The target is a SocA family protein from Bacteroidota. Its binding site combines helical residues, short strands and the loops around them, offering a binder both nonpolar side chains and backbone edges available for hydrogen bonding.

Target sequence: MGNNHFNVDKSKAVLLYIAKQLGKVDLHKLFKILYFAEKKHLSIYGRLIVNDTYFAMKNGPVPSYIYDILKAIKGQGLVLKEVHDSFSAAFEYLDNNTIIAKEDPNMDYLSQSAISCLTESIFENKDLCFNTLSDKSHDIAWNNPRPDNSMDMYKIALAADANIEMLKYISEVEENRNLEFV

Starting minibinder, 66 residues: QPSSSDLSEEERFRRVRRKRFIEFMIEELMSGSATEVLFLPSSSDEEDIELLEYFLSLKKEAKKKQ

Computed backbone of the complex, before any changes:
Amino acid sequence: MGNNHFNVDKSKAVLLYIAKQLGKVDLHKLFKILYFAEKKHLSIYGRLIVNDTYFAMKNGPVPSYIYDILKAIKGQGLVLKEVHDSFSAAFEYLDNNTIIAKEDPNMDYLSQSAISCLTESIFENKDLCFNTLSDKSHDIAWNNPRPDNSMDMYKIALAADANIEMLKYISEVEENRNLEFV
Amino acid sequence: QPSSSDLSEEERFRRVRRKRFIEFMIEELMSGSATEVLFLPSSSDEEDIELLEYFLSLKKEAKKKQ
């Protein structure tokens, strides 16, 4: 249920924040920097920054809705007009896999906790090469996905070295979410 | 001699992701947060057409509930 509340505008602001800091960024680096920020945020605050579902793809975790939207603005697939127009105004492809930000992020969607985790991840990872980023992202959550290849938030928290109290909290939140909708 | 099931693991996962994205779009249309679906020219294969037809039928059902 938490992952079912995907906020398009917040996701756009997060991606713009990363892309603005980097000037231009390929999608692989963008997704790894986002994932590492998500791990930090989940381990400290018990929730993701962007409520997307991450899939354990060959070169590391990929946020599924975000990836589909970014492919759509390149001219691939089905998309809501409102989402397409919003992201097309926000981003421009320089080549098949590299984008730049065309606008500033709407900071109203970015909490101090999100900014802190995003900024730390950008600093740590911006200069890492493709293979280093991929290898770093091949954590226990990536290695142990669900049968449909989606990554489990509890295992992401475990991979992020969340302490036992946080792991219990995350488990309880997931259980309570399921019970509310039985 | 590979079978279609051997080719389908990555295809299975791609179908899961695409179906989830279609469901997200349906939710946005049903809530009124979005009003229109774009069919982009590079996605003209038969599978994309089938997904579009499925999606349009669900939008029709959603309009009847409003």
């Amino acid at each position: 249920m938490g992952n079912n509340h995907f906020n398009v505008d917040k996701s756009k602001a997060v991606l713009l924040y990363i892309a603005k800091q980097l000037g231009k960024v390929d999608l692989h680096k963008l997704f790894k920097i986002l994932y590492f920020a998500e791990k930090k945020h989940l381990s400290i605050y018990g929730r993701l920054i962007v409520n997307d579902t991450y899939f354990a793809m060959k070169n590391g975790p990929v946020p599924s809705y975000i990836y589909d939207i970014l492919k759509a603005i390149k001219g691939q697939g089905l998309v809501l007009k409102e989402v397409h127009d919003s992201f097309s105004a926000a981003f421009e492809y320089l080549d098949n896999n590299t984008i730049i930000a065309k606008e500033d992020p709407n900071m109203d969607y970015l909490s101090q906790s999100a900014i802190s985790c995003l900024t730390e991840s950008i600093f740590e990872n911006k200069d890492l090469c493709f293979n280093t980023l991929s290898d770093k992202s091949h954590d226990i959550a990536w290695n142990n996905p669900r049968p449909d290849n989606s990554m489990d938030m509890y295992k992401i928290a475990l991979a992020a070295d969340a302490n036992i109290e946080m792991l219990k909290y995350i488990s309880e939140v997931e259980e309570n979410r399921n019970l509310e909708f039985v | 001699q590979p079978s279609s099931s051997d080719l389908s693991e990555e295809e299975r996962f791609r179908r899961v992701r695409r179906k989830r994205f279609i469901e997200f779009m349906i939710e946005e249309l049903m809530s009124g947060s979005a009003t229109e679906v774009l069919f982009l020219p590079s996605s003209s294969d038969e599978e994309d057409i089938e997904l579009l037809e499925y999606f349009l039928s669900l939008k029709k059902e959603a309009k009847k509930k409003q």

The binder's first helix lies across target F55, Y65 and L80, while a short binder strand pairs with the target backbone around V79. Every structure and outcome here is a computer's prediction of the interface, and none comes from an experiment. Substitutions always belong to the binder. Each candidate is built on and compared with the reference, the best design so far.

What does F13W/M25E/E28R do to the starting design?

Prediction: Computed affinity falls sharply. The candidate has no reliable placement on the target. Binder M25 lay against target L78, V79 and L80, a nonpolar patch likely to resist glutamate's charge, though the larger ring at 13 or the charge reversal at 28 may also contribute.

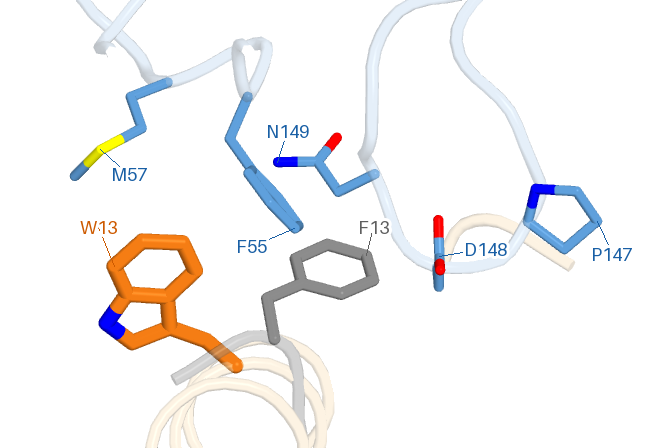
F13W near target D148 and N149, with the old side chain gray, the new one orange and target residues blue, as in all close-ups. The close-ups each come from a single predicted structure, whose polar contacts are dashed; the discussion ignores those that don't recur across predictions.

How does F21Y/A34S/T35V fare?

Prediction: Modelled binding is weaker. The binder's position becomes uncertain. Tyrosine adds a hydroxyl where F21 met target Y65, D68 and I69, serine makes a contact with target L80 more polar, and valine lacks threonine's hydroxyl for bonding to target E82. Any of these could matter.

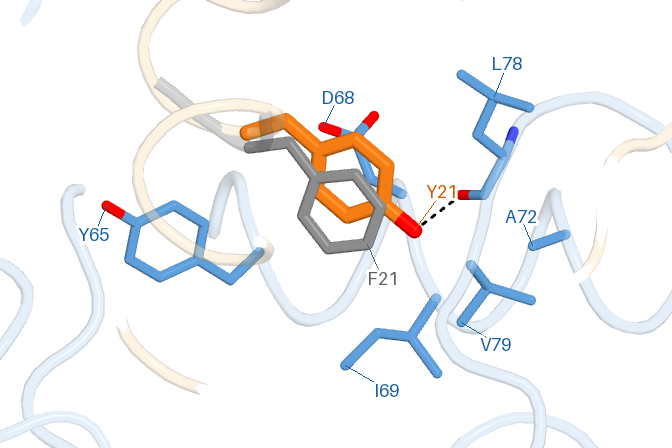
F21Y beside target Y65, D68 and I69.

What follows from P41G/S57N/A62L?

Prediction: Predicted affinity rises, and this candidate becomes the reference. None of these positions steadily touches the target before or after, but binder V37 gains contact with target L78. Glycine may let the loop after the strand settle differently, although its effect cannot be separated from the two second-helix substitutions.

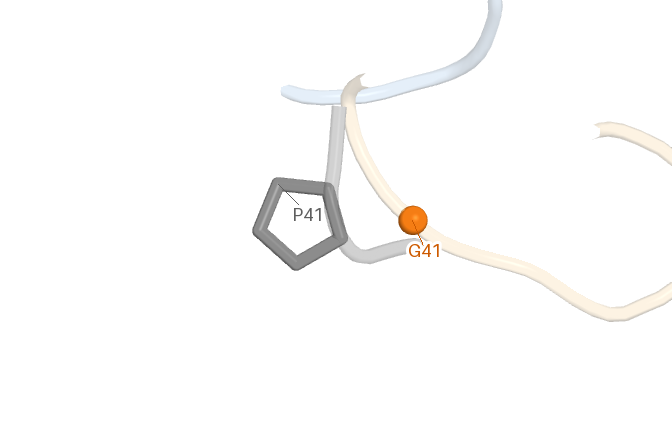
P41G, with no target residue close enough to draw.

What about S8T/K19I/K64A?

Prediction: Expected binding is much weaker. No dependable complex emerges, yet none of the original residues had a lasting target contact. The contacts do not explain this result.

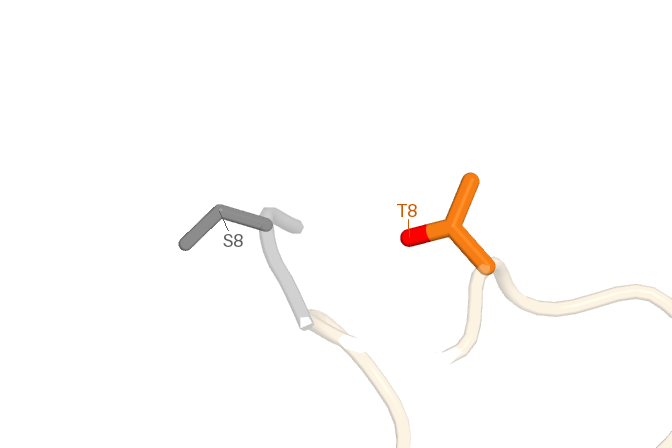
S8T, with no target residue within drawing range.

Where does R12L/A34K/K65Q lead?

Prediction: The modelled affinity falls. Binder K34 keeps alanine's contact with target L80 and also reaches target E82, while L12 loses arginine's faint touch on target P147. Position 65 stays off the interface. Placing opposite charges together evidently does not guarantee a gain.

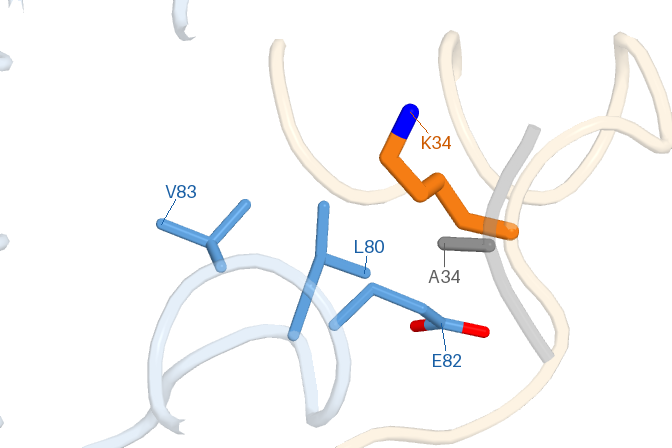
A34K beside target L80 and E82.

How does L40V/D45S/L51E compare?

Prediction: Predicted affinity is essentially unchanged, so the reference stays. Binder V40 retains the backbone hydrogen bond to target G77 and the contacts with A72 and G75, trading target V79 and H84 for Q76 and G77. A smaller aliphatic side chain seems acceptable here. Positions 45 and 51 make no steady contact.

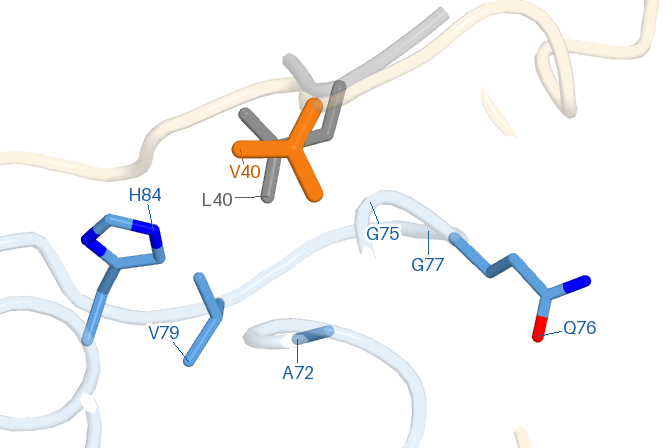
L40V among target A72, G75, Q76 and G77.

What happens with F13N/R20Y/D48W?

Prediction: Computed binding weakens greatly. The binder finds no trustworthy position. Asparagine removes the ring that rested on target D148 and N149, and tyrosine may be unable to reproduce R20's hydrogen bond to target T53. Tryptophan also adds bulk where D48 grazed target L78.

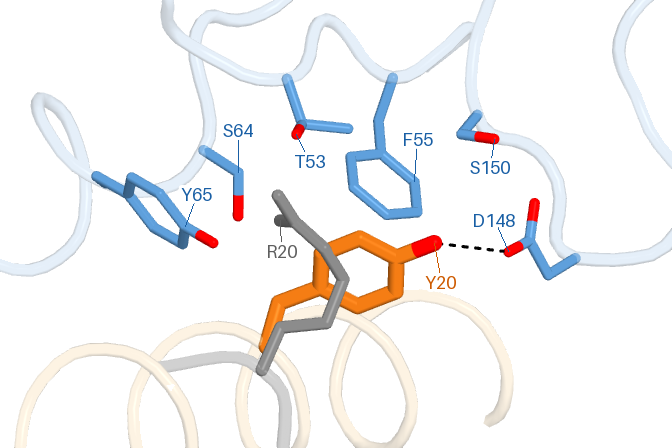
R20Y near target T53, F55 and Y65.

And with R12F/F21M/E36L?

Prediction: There is a steep fall in predicted affinity. With the complex unresolved, only the old contacts offer clues. Flexible methionine may replace F21's flat ring poorly against target Y65, and leucine removes E36's negative charge beside target K81. Binder R12 only skimmed target P147.

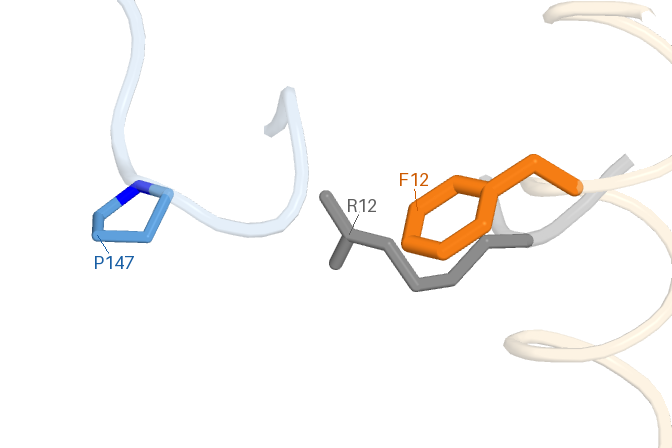
R12F near target P147.

What is the effect of R17A/F21L/V37M?

Prediction: Modelled binding is far weaker. The candidate cannot be placed with confidence. Alanine lacks the reach that brought R17 to target F55 and M57, leucine removes the aromatic ring at 21, and methionine replaces a strand-favoring valine beside target L78.

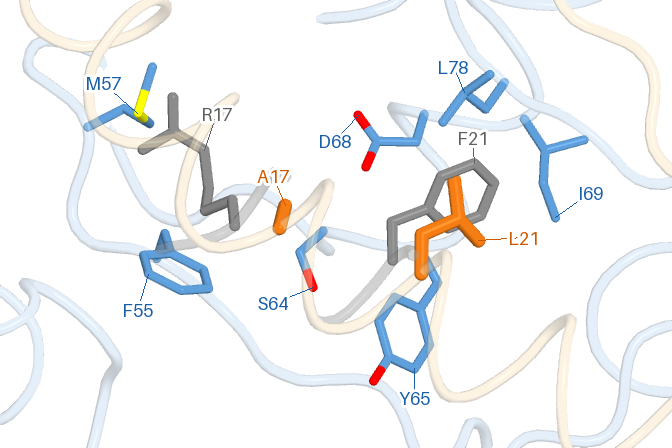
F21L and R17A near target F55, M57, Y65 and I69.

How does the design respond to R17W/L38S/D45S?

Prediction: Expected affinity falls a long way. The binding arrangement is uncertain. D45S appeared earlier in a neutral candidate, so suspicion rests on the rigid bulk at 17 and on serine at 38, which gives up the leucine surface that met target K81 and H84.

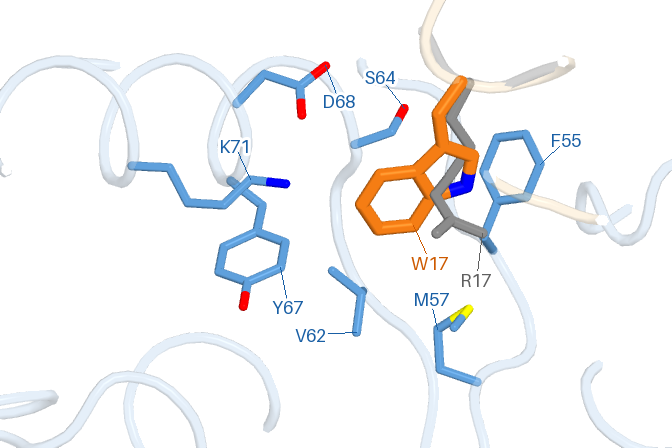
R17W near target F55 and M57.

What comes of R12L/S31N/L52K?

Prediction: Predicted binding is much stronger, making this the new reference. The new residues have no steady target contact, and the light touch of position 12 on target P147 disappears. Elsewhere, binder F21 gains target V79, F24 gains target L80, and T35 sits closer against target E82. The benefit therefore looks indirect. R12L also appeared in a losing candidate and cannot take the credit alone.

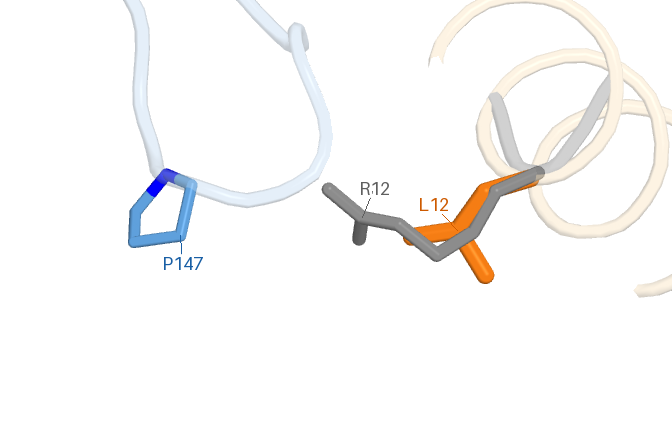
R12L near target P147.

What does F13L/E23K/L51E bring?

Prediction: Computed affinity falls heavily. Position 13 leaves target D148 and N149 for F55, M57, S64 and Y67, while binder V16 loses target D148 and T35 loses its packing with target E82. Binder E51 and the binder's own F55 now lean on target L78, and K23 makes no steady contact. This suggests a shifted binder whose new contacts do not make up for the old.

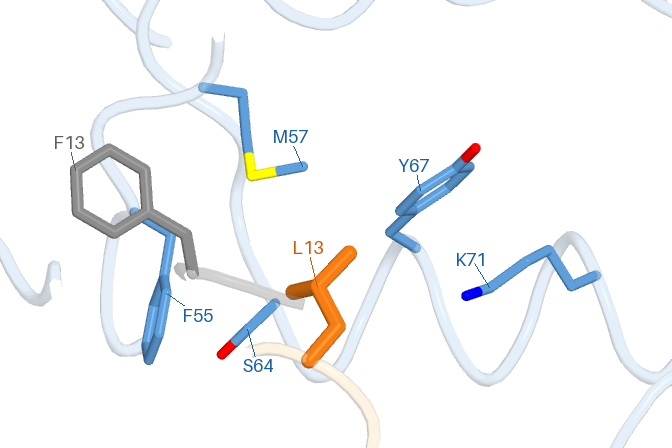
F13L with target F55, M57, S64 and Y67.

How does R20L/A34V/G41A turn out?

Prediction: Binding is predicted to be much weaker. No convincing complex forms. Leucine cannot supply R20's side-chain hydrogen bond to target T53. In the reference, binder G41 now makes a backbone hydrogen bond with target G75, which alanine might strain, and valine may crowd target L80.

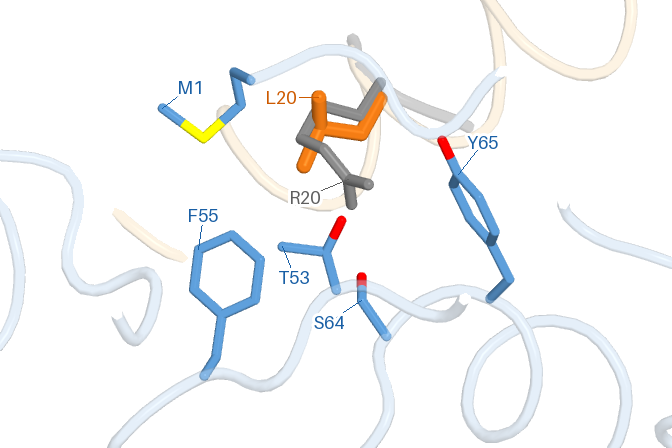
R20L near target T53, F55 and Y65.

What changes with F13M/V16A/T35V?

Prediction: Modelled affinity falls substantially. Binder M13 retains only target N149, and A16 loses target F55 and merely brushes D148. V35 keeps the backbone hydrogen bond to target E82 but loses the side-chain bond and packing. Binder R20 also loses its bond to target T53, so the interface appears to loosen at both ends.

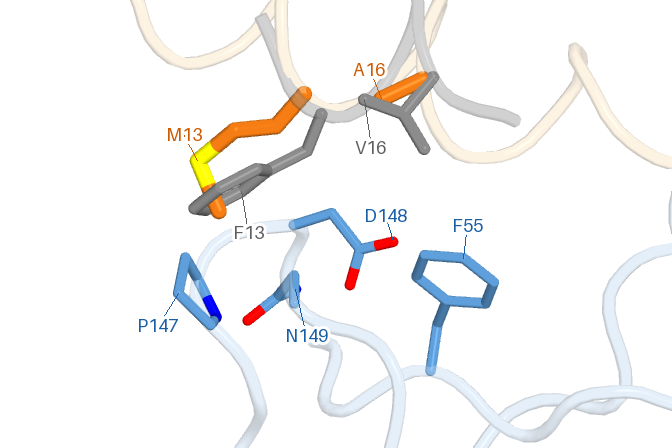
F13M and V16A near target F55, D148 and N149.

What results from F21V/L38A/F39V?

Prediction: Expected binding becomes far weaker. The binder has no well-defined seat. All three side chains shrink, probably leaving gaps where F21 met target Y65, D68, I69 and V79, where L38 met target K81 and H84, and where F39 met target L78.

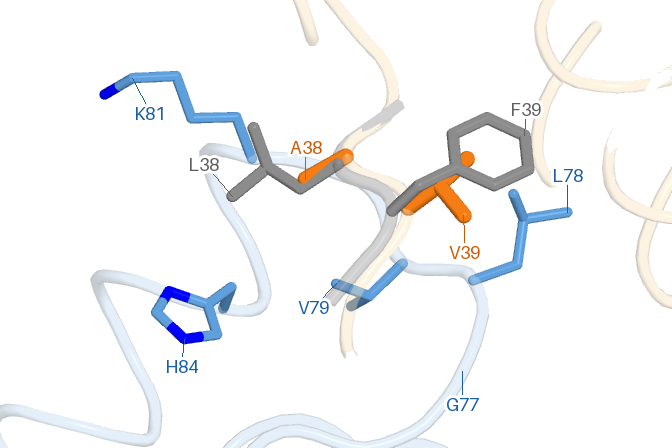
L38A and F39V near target L78, K81 and H84.

How does R18F/T35A/L40Y perform?

Prediction: Predicted affinity falls markedly. Its placement is again unreliable. Alanine removes T35's hydroxyl beside target E82, and tyrosine may be too large for the space by target A72 and G75, which accepted leucine or valine. Binder R18 had only a marginal contact with target L78.

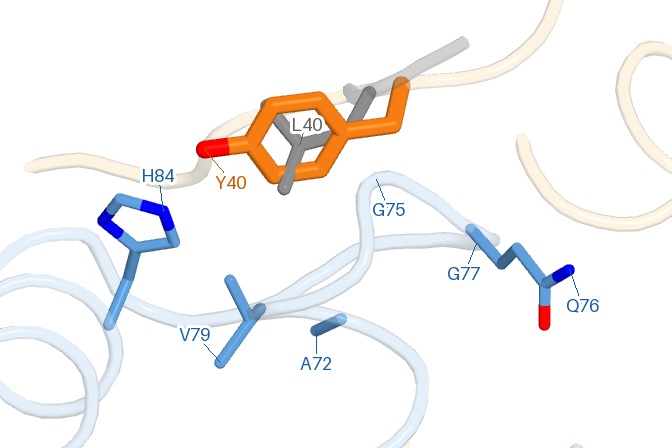
L40Y near target A72, G75 and Q76.

The best design overall is the R12L/S31N/L52K candidate, which also carries P41G/S57N/A62L. Its interface is confidently modelled, and its predicted binding is much stronger than that of the starting design.

Final sequence: QPSSSDLSEEELFRRVRRKRFIEFMIEELMNGSATEVLFLGSSSDEEDIELKEYFLNLKKELKKKQ

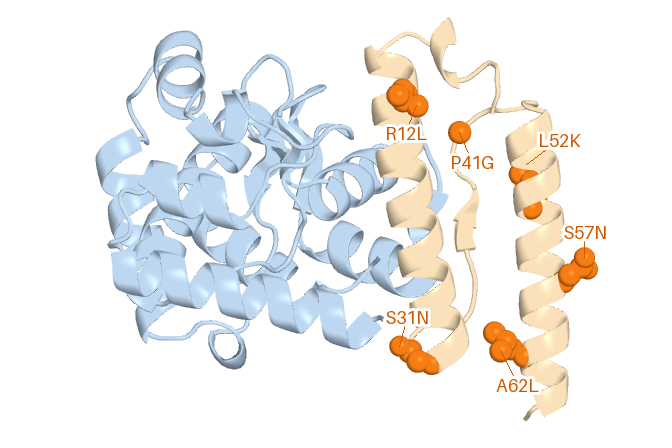
The final complex, with the target pale blue, the binder pale orange and side chains that differ from the start as orange spheres.

Because the substitutions came in groups, preferences at single positions remain inferences. Along the binder's first helix, the predictions favor phenylalanine at 13 against target D148 and N149, valine at 16 and arginine at 17 against target F55, and arginine at 20 bonding to target T53. They favor phenylalanine at 21 against target Y65 and I69, since every candidate replacing it lost ground. Binder F24, never varied, covers target F6, V8, Y65 and L80, and nonpolar M25 covers target L78 to L80.

Along the binder's strand and flanking loops, the predictions favor threonine at 35 for target E82, and backbone pairing of binder 36, 38, 40 and 41 with target K81, V79, G77 and G75. That stretch seems to want substantial nonpolar side chains at 37 to 39, leucine or valine at 40, and glycine at 41. The predictions argue against shrinking the main contact residues, putting charge at 25, or adding large rings at 17, 20 or 40. The gains came from keeping this core intact and varying positions around it, though such changes could also be costly.